Biochemist: Our target is a DUF835 domain-containing protein from an uncultured archaeon, possibly one domain of it, with this sequence: MITLIITKSEKVQEAFLNSVKKLRTQGVCVLLVKSYSAIAGLLAKNSVKTSNFLFIDTLSSSELDNVIYVPQEDLTGLSISISAALQSLPEKAALVFDSFSTLSIKHDSKVVAKFARFLSQRLHYWKTEAVIIVAKESTDPELLAVLKQSVDKVEEK
The starting binder is an 84-residue minibinder: RRRRRSEEEEEEERLRRQIVRLLLREGRGDFREILREFREEADELRAFFKDDDEMLEKADRLFDRIEESMEEIKEEIEEELREQ

Predicted starting complex, target first:
């Protein structure tokens, strides 16, 4: 099941943290807003066992085994890294994006919409539980429409 | 321009190493099944980029390097088993 969370820009980090805290399985987190180093302390304070997670950091690299750096410009690298990360975990893992619409900073929104549709098709094929977060104020209406059509559940918070 | 290509090559190699490390994480199953699943996802991504020649070329380079790395690791493992 793919859930789209539409929220205010200032609530994106809270929505991401709440989504990660609700996971009862292993997970893959795509970090588009803040690097792992910027959020690691907050995760620890909220009792998130980061050893149960792989993080795809799109902002900066690190030397941690559970953190993978993929530049936001590289949709090929991002897609195959998500696939590899999900396959690498011993049990079915969930996927969480901290702000999917952030990809529109580096890419045309129509390209991001195509990528969203492609990714949702792959997530459905893999039967992966996913949470996609967007900031309503900064999301192109066309991209938002494609996201709503591509997911199974829409939550506005 | 040469610096851009060198930097792009270094980034592709770093990503290749990360992906191979993920695919071959300890406790994973059959190596042939892992490679087959990787190839399936690579093919789906090629289909997604089918109208973008530059993206296809970048994707093909990355996928070829990953496959080469996995085949080399497979051969090293098989050679070690024969010596036992």
């Amino acid at each position: 099941m793919i859930t789209l969370i539409i929220t205010k820009s200032e609530k994106v980090q809270e929505a991401f943290l709440n989504s990660v805290k609700k996971l009862r399985t292993q997970g893959v987190c795509v970090l588009l807003v803040k690097s792992y180093s910027a959020i690691a302390g907050l995760l620890a304070k909220n009792s998130v066992k980061t050893s149960n997670f792989l993080f795809i950091d799109t902002l900066s690299s690190s030397e941690l085994d559970n953190v993978i750096y993929v530049p936001q410009e590289d949709l090929t690298g991002l897609s195959i890294s998500i696939s590899a990360a999900l396959q690498s975990l011993p049990e079915k893992a969930a996927l969480v994006f901290d702000s999917f619409s952030t990809l529109s900073i580096k890419h045309d929104s129509k390209v991001v919409a195509k990528f969203a549709r492609f990714l949702s098709q792959r997530l459905h094929y893999w039967k992966t539980e996913a949470v996609i977060i967007v900031a309503k104020e900064s999301t192109d209406p066309e991209l938002l429409a494609v996201l709503k059509q591509s997911v199974d559940k829409v939550e506005e918070k | 321009r040469r610096r851009r290509r060198s930097e792009e090559e270094e980034e592709e190699e770093r990503l290749r190493r990360q992906i191979v490390r993920l695919l071959l994480r300890e406790g994973r199953g059959d190596f042939r099944e892992i490679l087959r699943e990787f190839r399936e996802e690579a093919d789906e991504l090629r289909a997604f980029f089918k109208d973008d020649d530059e993206m296809l070329e970048k994707a093909d380079r990355l996928f070829d390097r990953i496959e080469e790395s996995m085949e080399e690791i497979k051969e090293e493992i098989e050679e070690e088993l024969r010596e036992q």
Where does it sit on the target?

Structural biologist: Mostly on two target helices. One runs through Thr76, Ile80, Ala84 and Gln87; the other carries Lys114, Phe118, Arg122, Tyr125 and Trp126. Strand residues Ile68 and Tyr69 lie at the edge. Binder helix 1 uses Leu15, Ile19, Leu22 and Leu23 against the first target helix, and Gln18 hydrogen-bonds to the backbone of Tyr69. Binder helix 2 lies across both target helices: Phe38 on Ile80, Glu41 and Glu44 in salt bridges with Arg122, Glu40 hydrogen-bonded to Tyr125, Phe48 on Phe118. Binder helix 3 adds Phe63. All of this, outcomes included, is computed rather than measured, so whether any of these designs really binds is unknown.

Biochemist: Then the starting design is our first incumbent, and each mutant is compared with the incumbent of the moment. The first mutation is F49Y, in helix 2. What does one added hydroxyl do?

Structural biologist: F49Y is predicted to strengthen binding, so Tyr49 joins the incumbent. Phe49 only packs against the target's Thr76. Tyr49 keeps that packing and adds hydrogen bonds to Thr76, both to its side chain and to its backbone. The likely reason is that a polar group on the ring suits a threonine better than a purely greasy ring does.

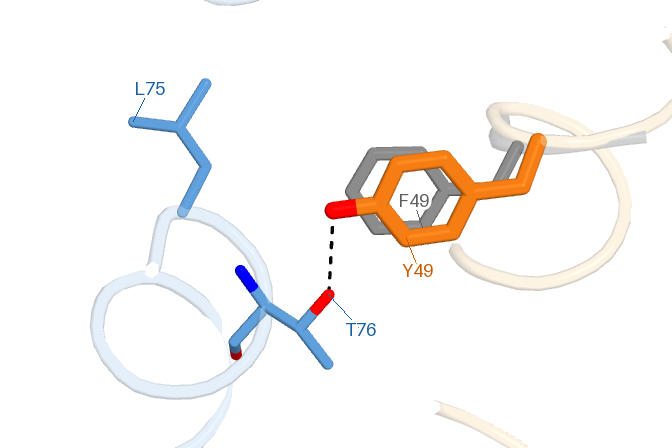
Close-up of F49Y beside target residues Leu75 and Thr76, with the old side chain gray, the new one orange and the target blue. Here and below, any dashes link polar atoms that lie close in one sampled model; a bond that most other predictions lack is treated as absent in the text.

Biochemist: The next mutant carries two mutations: R25L, in the loop after helix 1, and Y49T at the position we just discussed. Threonine keeps a hydroxyl, so is that enough?

Structural biologist: Predicted binding is weaker for the pair, and the incumbent stands. Arg25 packs on the target's Ser88, while Leu25 holds no lasting contact. Tyr49 loses its hydrogen bonds, and Thr49 only grazes Thr76. The smaller side chain probably can't reach as the tyrosine does, but the two mutations came together, so neither can be blamed alone.

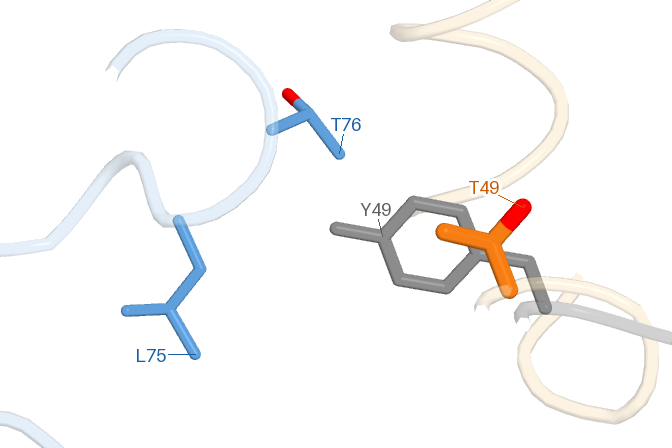
Close-up of Y49T beside target residues Leu75 and Thr76.

Biochemist: Now three at once: E37S and F38V in helix 2, and L62E in helix 3.

Structural biologist: This mutant is predicted to be strongly deleterious and is dropped. In the incumbent, Glu37 packs on Gln87, Phe38 packs on Ile80, and Leu62 makes only slight contact with Thr76. For the mutant, the model settles on no trustworthy placement, so there are no new contacts to read. Trimming Phe38 and putting a charge at 62 both take away hydrophobic surface, which may contribute, but the shares can't be separated.

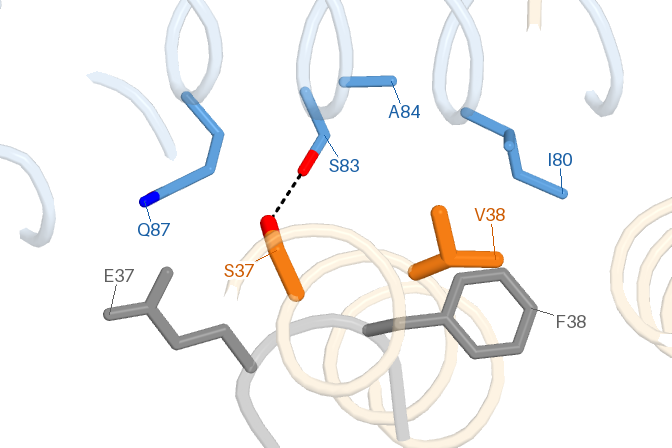
Close-up of E37S and F38V beside target residues Ile80, Ser83, Ala84 and Gln87.

Biochemist: A single mutation next, M55Q in helix 3. Does swapping a greasy side chain for a polar one matter there?

Structural biologist: It is predicted to be neutral, so Met55 stays. Met55 has only a marginal contact with Thr76, and Gln55 has no steady one. With so little contact to begin with, there is probably little to lose.

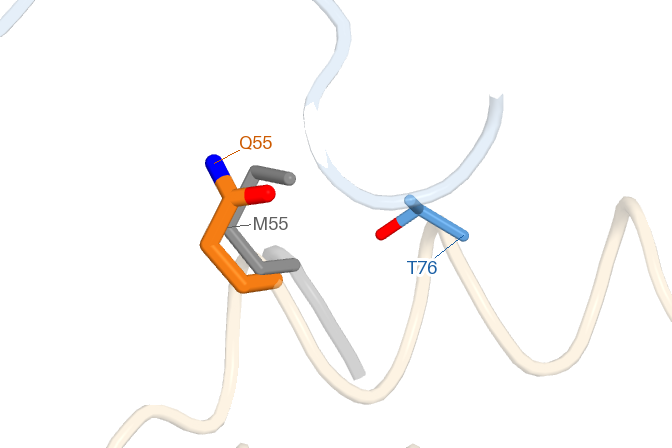
Close-up of M55Q beside target residue Thr76.

Biochemist: And L45V, in the middle of helix 2?

Structural biologist: No real change in predicted binding, and the incumbent keeps Leu45. The leucine packs on the target's Ser79, Ile80 and Phe118; the shorter valine keeps only Ile80, and nearby Tyr49 loses its packing on Thr76. Those losses would suggest a penalty, yet none is predicted. Perhaps the remaining hydrophobic contact is sufficient.

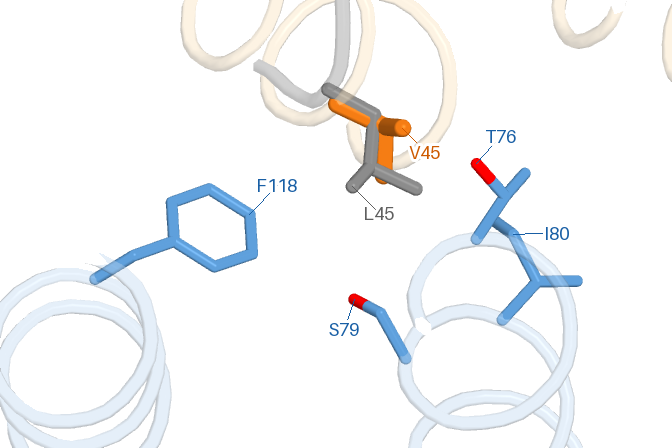
Close-up of L45V beside target residues Thr76, Ser79, Ile80 and Phe118.

Biochemist: F38V returns, this time with E41I. Both are in helix 2, and the second replaces a charge with a branched hydrophobic.

Structural biologist: The double mutant is predicted to bind much worse, so neither mutation is kept. Phe38 gives up its packing on Ile80, and Val38 finds nothing steady in exchange. Glu41 loses its salt bridge with Arg122 and its hydrogen bond to Trp126, while Ile41 packs only on Ser83. Lost aromatic bulk and lost charge pairing could each contribute; this mutant can't say which dominates.

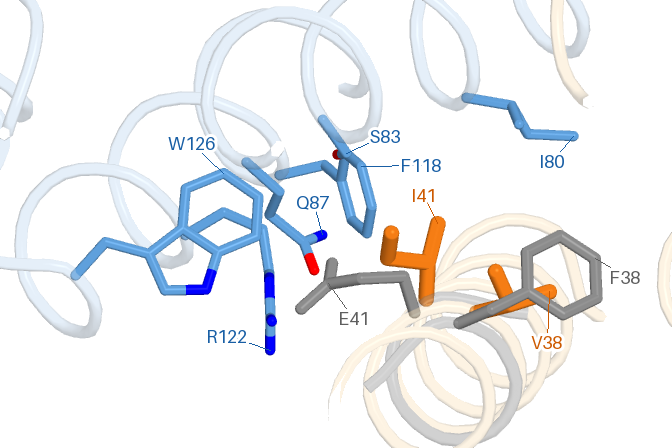
Close-up of F38V and E41I beside target residues Ile80, Ser83, Gln87, Phe118, Arg122 and Trp126.

Biochemist: What about I19F in helix 1 with F38R and F48E in helix 2?

Structural biologist: That combination is predicted to be severely deleterious, and the incumbent is unchanged. Ile19 and Phe38 both pack on Ile80, and Phe48 covers Lys114, Phe115 and Phe118. In the mutant the binder is placed differently on the target, and none of the three new side chains holds a steady contact. Putting charges in place of two buried-type aromatics is a plausible cause, though I19F is mixed in.

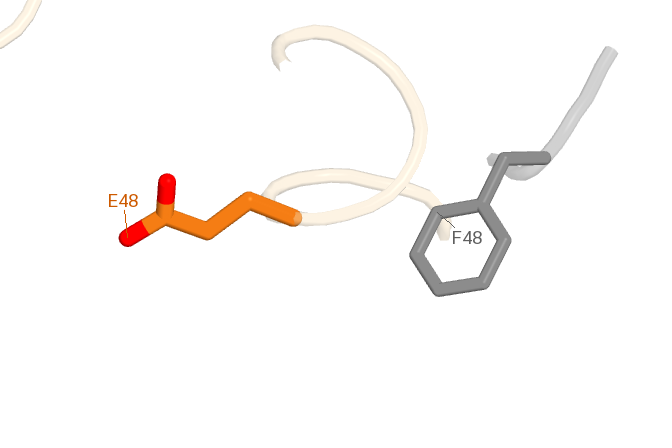
Close-up of F48E with the old binder laid onto the new pose, where no target residue is close enough to be drawn.

Biochemist: Another triple: L22Y in helix 1, Y49I in helix 2 and L62H in helix 3.

Structural biologist: Predicted binding is far weaker, and all three are discarded. Leu22 packs on Ile68, Ala84 and Ala85, Tyr49 bonds to Thr76, and Leu62 contributes little. The mutant has no dependable predicted placement. A bulky tyrosine may fit poorly against those small alanines, and isoleucine can't make tyrosine's side-chain hydrogen bonds, but the contacts don't single out a culprit.

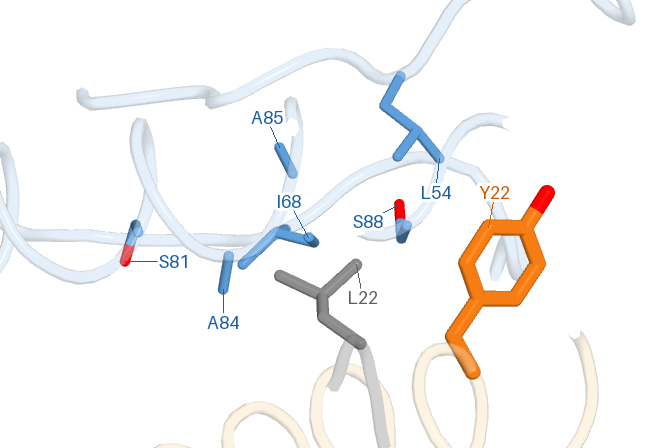
Close-up of L22Y beside target residues Leu54, Ile68, Ser81, Ala84, Ala85 and Ser88.

Biochemist: Then R14E in helix 1, E41F in helix 2 and R82E near the end of helix 3. Position 41 loses its charge again, now to an aromatic.

Structural biologist: Taken together, they are predicted to be neutral, and the incumbent carries on. Phe41 gives up the salt bridge with Arg122 but packs on Ser79, Ile80, Ser83, Phe118 and Trp126. Arg14 hardly meets Tyr69, and Glu14 has no steady contact; position 82 has none before or after. Perhaps the new aromatic packing offsets the lost charge pairing.

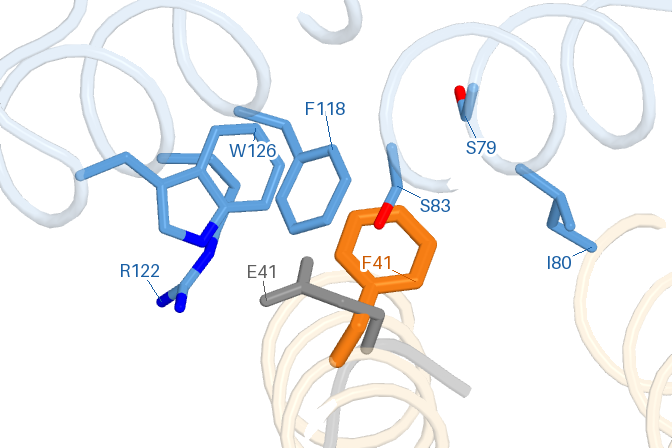
Close-up of E41F beside target residues Ser79, Ile80, Ser83, Phe118, Arg122 and Trp126.

Biochemist: Two more aromatics on helix 2: E37F with E40F.

Structural biologist: Predicted binding is about the same, so both glutamates remain. Phe37 still touches Gln87 and also packs on Ile80, Ser83 and Ala84. Phe40 keeps the packing on Tyr125 but drops Glu40's hydrogen bond to it. Meanwhile Glu41 loses its contacts with Trp126. The likely story is a trade, with hydrophobic surface gained and polar contacts given up.

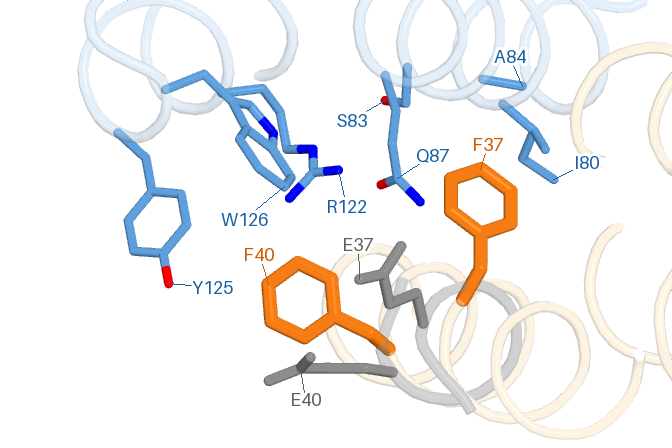
Close-up of E37F and E40F, with the old binder laid onto the new pose, beside target residues Ile80, Ser83, Ala84, Gln87, Arg122, Tyr125 and Trp126.

Biochemist: Compare that with E37Y, E40L and Y49Q, again all in helix 2.

Structural biologist: This mutant is predicted to bind far worse, and the incumbent holds. Its placement is too uncertain to give contacts. What is at stake is Glu37's packing on Gln87, Glu40's hydrogen bond to Tyr125 and Tyr49's bonds to Thr76. Glutamine is polar but lacks tyrosine's ring, which may matter at 49; the other two changes could matter as well.

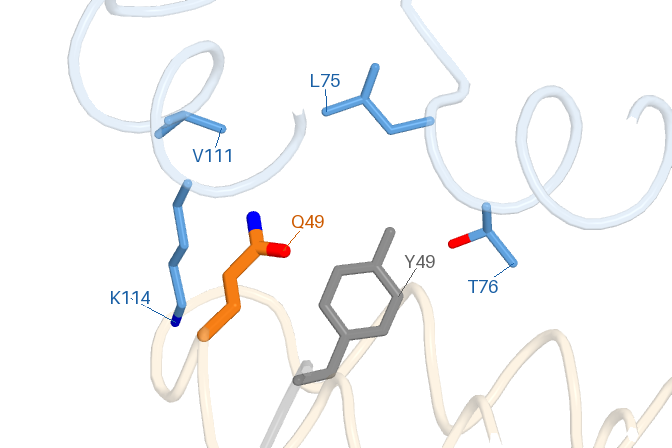
Close-up of Y49Q, with the mutant laid onto the earlier design's pose, beside target residues Leu75, Thr76, Val111 and Lys114.

Biochemist: Here is a clean test of charge: E41K, alone.

Structural biologist: It is predicted to be strongly deleterious, and Glu41 stays. Glu41 forms a salt bridge with Arg122 and also contacts Trp126. Once it is lysine, the model no longer gives a reliable placement. The inference is that a positive side chain facing the target's arginine is repelled, which fits with the uncharged Phe41 being tolerated in its own mutant.

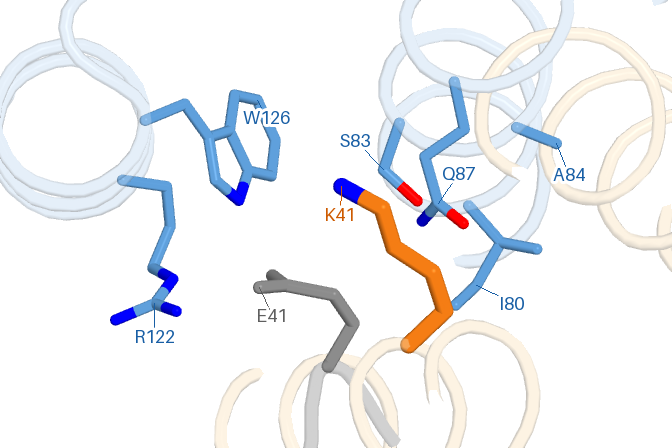
Close-up of E41K, with the mutant laid onto the earlier design's pose, beside target residues Ile80, Ser83, Ala84, Gln87, Arg122 and Trp126.

Biochemist: And a charge reversal one turn along, E44R, paired with F38I?

Structural biologist: The pair is predicted to weaken binding greatly, so it goes no further. Glu44 has a salt bridge with Arg122 and packs on Phe118; Arg44 sits near Arg122 with the same charge. Ile38 trades Phe38's contact with Ile80 for one with Ala84. Like-charge repulsion is a fair inference, but the loss of the phenylalanine is tangled up with it.

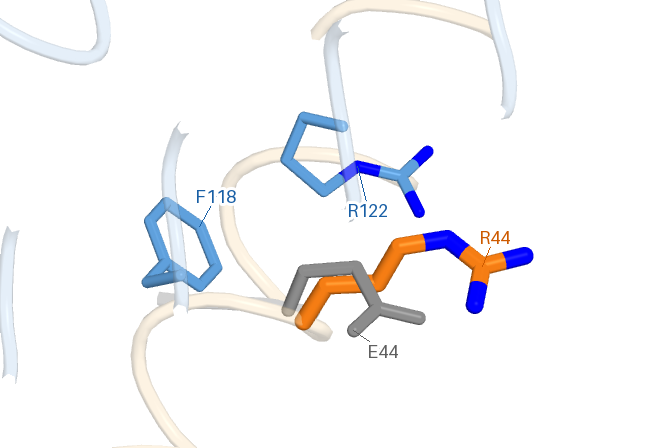
Close-up of E44R beside target residues Phe118 and Arg122.

Biochemist: E41K appears once more, now with E37L.

Structural biologist: Predicted binding is again far weaker, and the incumbent survives. As with E41K alone, no placement can be trusted. Leu37 evidently doesn't rescue the lysine, whose charge near Arg122 remains the likeliest problem. What E37L would do by itself is left open.

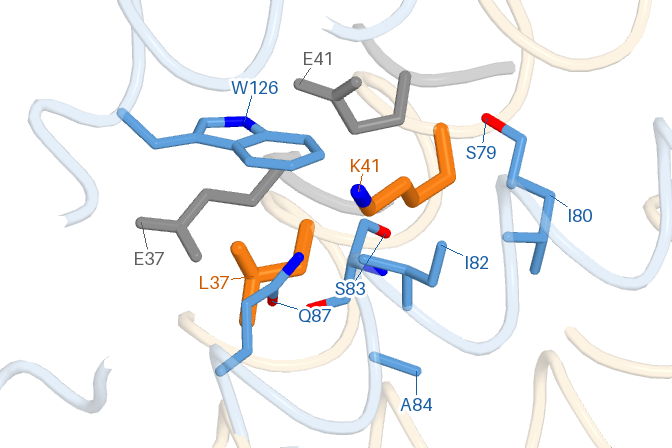
Close-up of E37L and E41K, with the mutant laid onto the earlier design's pose, beside target residues Ser79, Ile80, Ile82, Ser83, Ala84, Gln87 and Trp126.

Biochemist: Next, I19L and L22V in helix 1 with E41N in helix 2. Two are subtle reshapings, and one removes a charge but stays polar.

Structural biologist: Together they are predicted to be beneficial, and all three enter the incumbent. Leu19 packs on Ile68 and Ser81 instead of Ile80. Val22 keeps Ile68 but leaves Ala84 and Ala85. Asn41 gives up the salt bridge, yet hydrogen-bonds to Gln87 and Arg122 and packs on Ser83. Asparagine's ability to pair with polar neighbors may help, but credit can't be divided among the three.

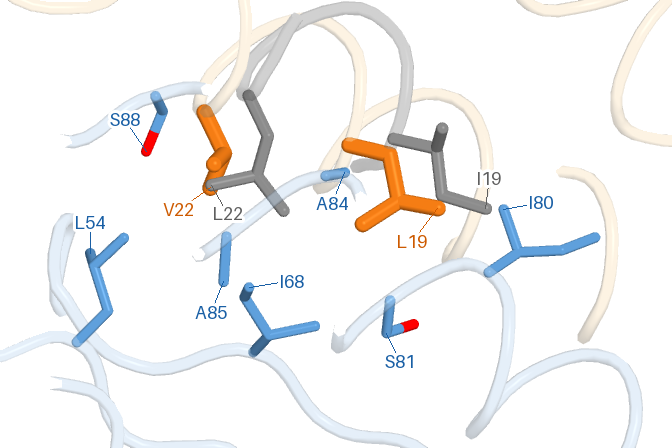
Close-up of I19L and L22V beside target residues Leu54, Ile68, Ile80, Ser81, Ala84, Ala85 and Ser88.

Biochemist: With that new incumbent, consider E44A in helix 2 and F63H in helix 3. The first removes the remaining salt bridge to Arg122.

Structural biologist: Even so, the pair is predicted to strengthen binding, and both mutations are carried forward. Ala44 still packs on Arg122 without the salt bridge, His63 keeps Phe63's packing on Ile80, and Glu40 gains packing on Tyr125. These contacts don't really explain the gain, nor show which mutation supplies it.

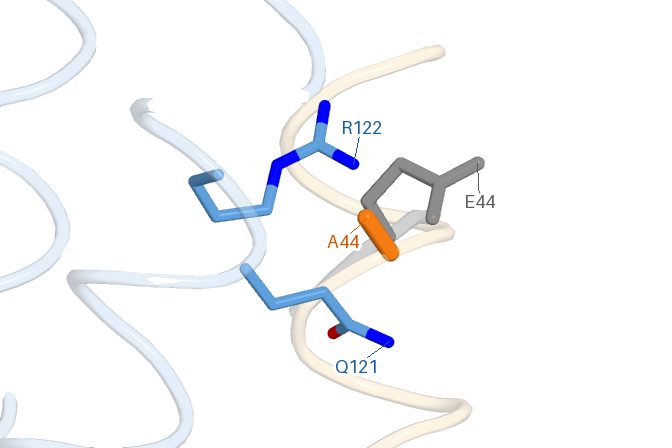
Close-up of E44A beside target residues Gln121 and Arg122.

Biochemist: And L23A, a lone truncation in helix 1?

Structural biologist: It is predicted to be highly deleterious, so Leu23 stays. Leu23 packs on Ala84 and Gln87, whereas Ala23 just brushes Ser88. Ile34's backbone hydrogen bond to Gln87 and Asn41's contacts with Trp126 disappear too. Since this mutation stands alone, the loss of leucine's hydrophobic bulk is the natural inference.

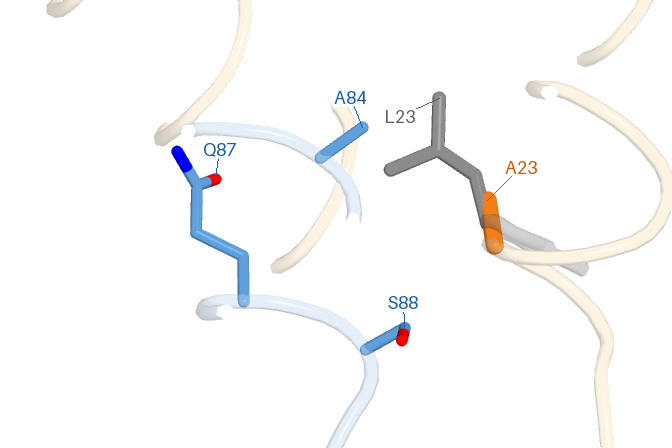
Close-up of L23A beside target residues Ala84, Gln87 and Ser88.

Biochemist: So which design comes out on top overall?

Structural biologist: The incumbent with F49Y, I19L, L22V, E41N, E44A and F63H. It is predicted to bind much better than the starting design, with a confidently modelled interface: RRRRRSEEEEEEERLRRQLVRVLLREGRGDFREILREFRENADALRAFYKDDDEMLEKADRLHDRIEESMEEIKEEIEEELREQ

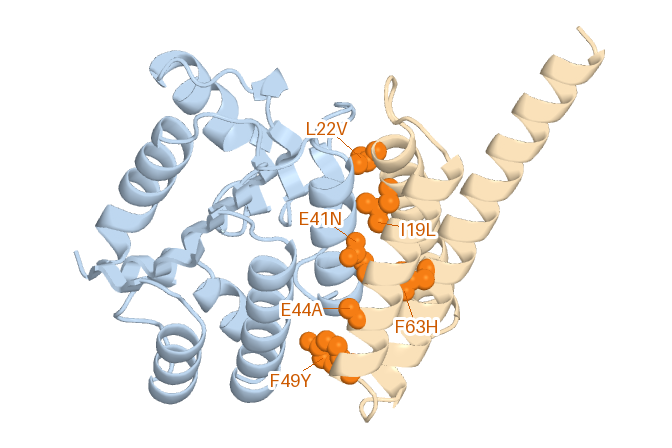
The whole final complex, with the target pale blue, the binder pale orange and the side chains that differ from the start shown as orange spheres.

Biochemist: What, then, does this target want from a binder?

Structural biologist: On helix 1, the predictions favor a leucine at 23 against Ala84 and Gln87; that is the clearest single-mutation lesson there. Leucine at 19 and valine at 22 are favored as part of a winning set, while the aromatics tried at those positions appear only in failing combinations.

Biochemist: And on helix 2?

Structural biologist: Keep Phe38: every replacement tried, whether valine, isoleucine or arginine, falls in a much weaker mutant, though always with companions. Phe48 on Phe118 also looks worth keeping, with the same caution. Tyrosine at 49 is favored over phenylalanine on direct evidence. Position 45 accepts leucine or valine.

Biochemist: What about the charges facing Arg122?

Structural biologist: Avoid lysine at 41, which fails even alone, and be wary of arginine at 44. A salt bridge isn't essential, however: asparagine at 41 and alanine at 44 both belong to the best design. At 37 and 40, glutamates serve well, and a pair of phenylalanines is tolerated without gain. On helix 3, Met55 can be swapped for glutamine at no predicted cost, and histidine at 63 keeps its contact with Ile80. In short, the predictions favor hydrophobic side chains over the Ile80 and Ala84 face, a tyrosine near Thr76, and neutral polar, small or negative side chains beside Arg122.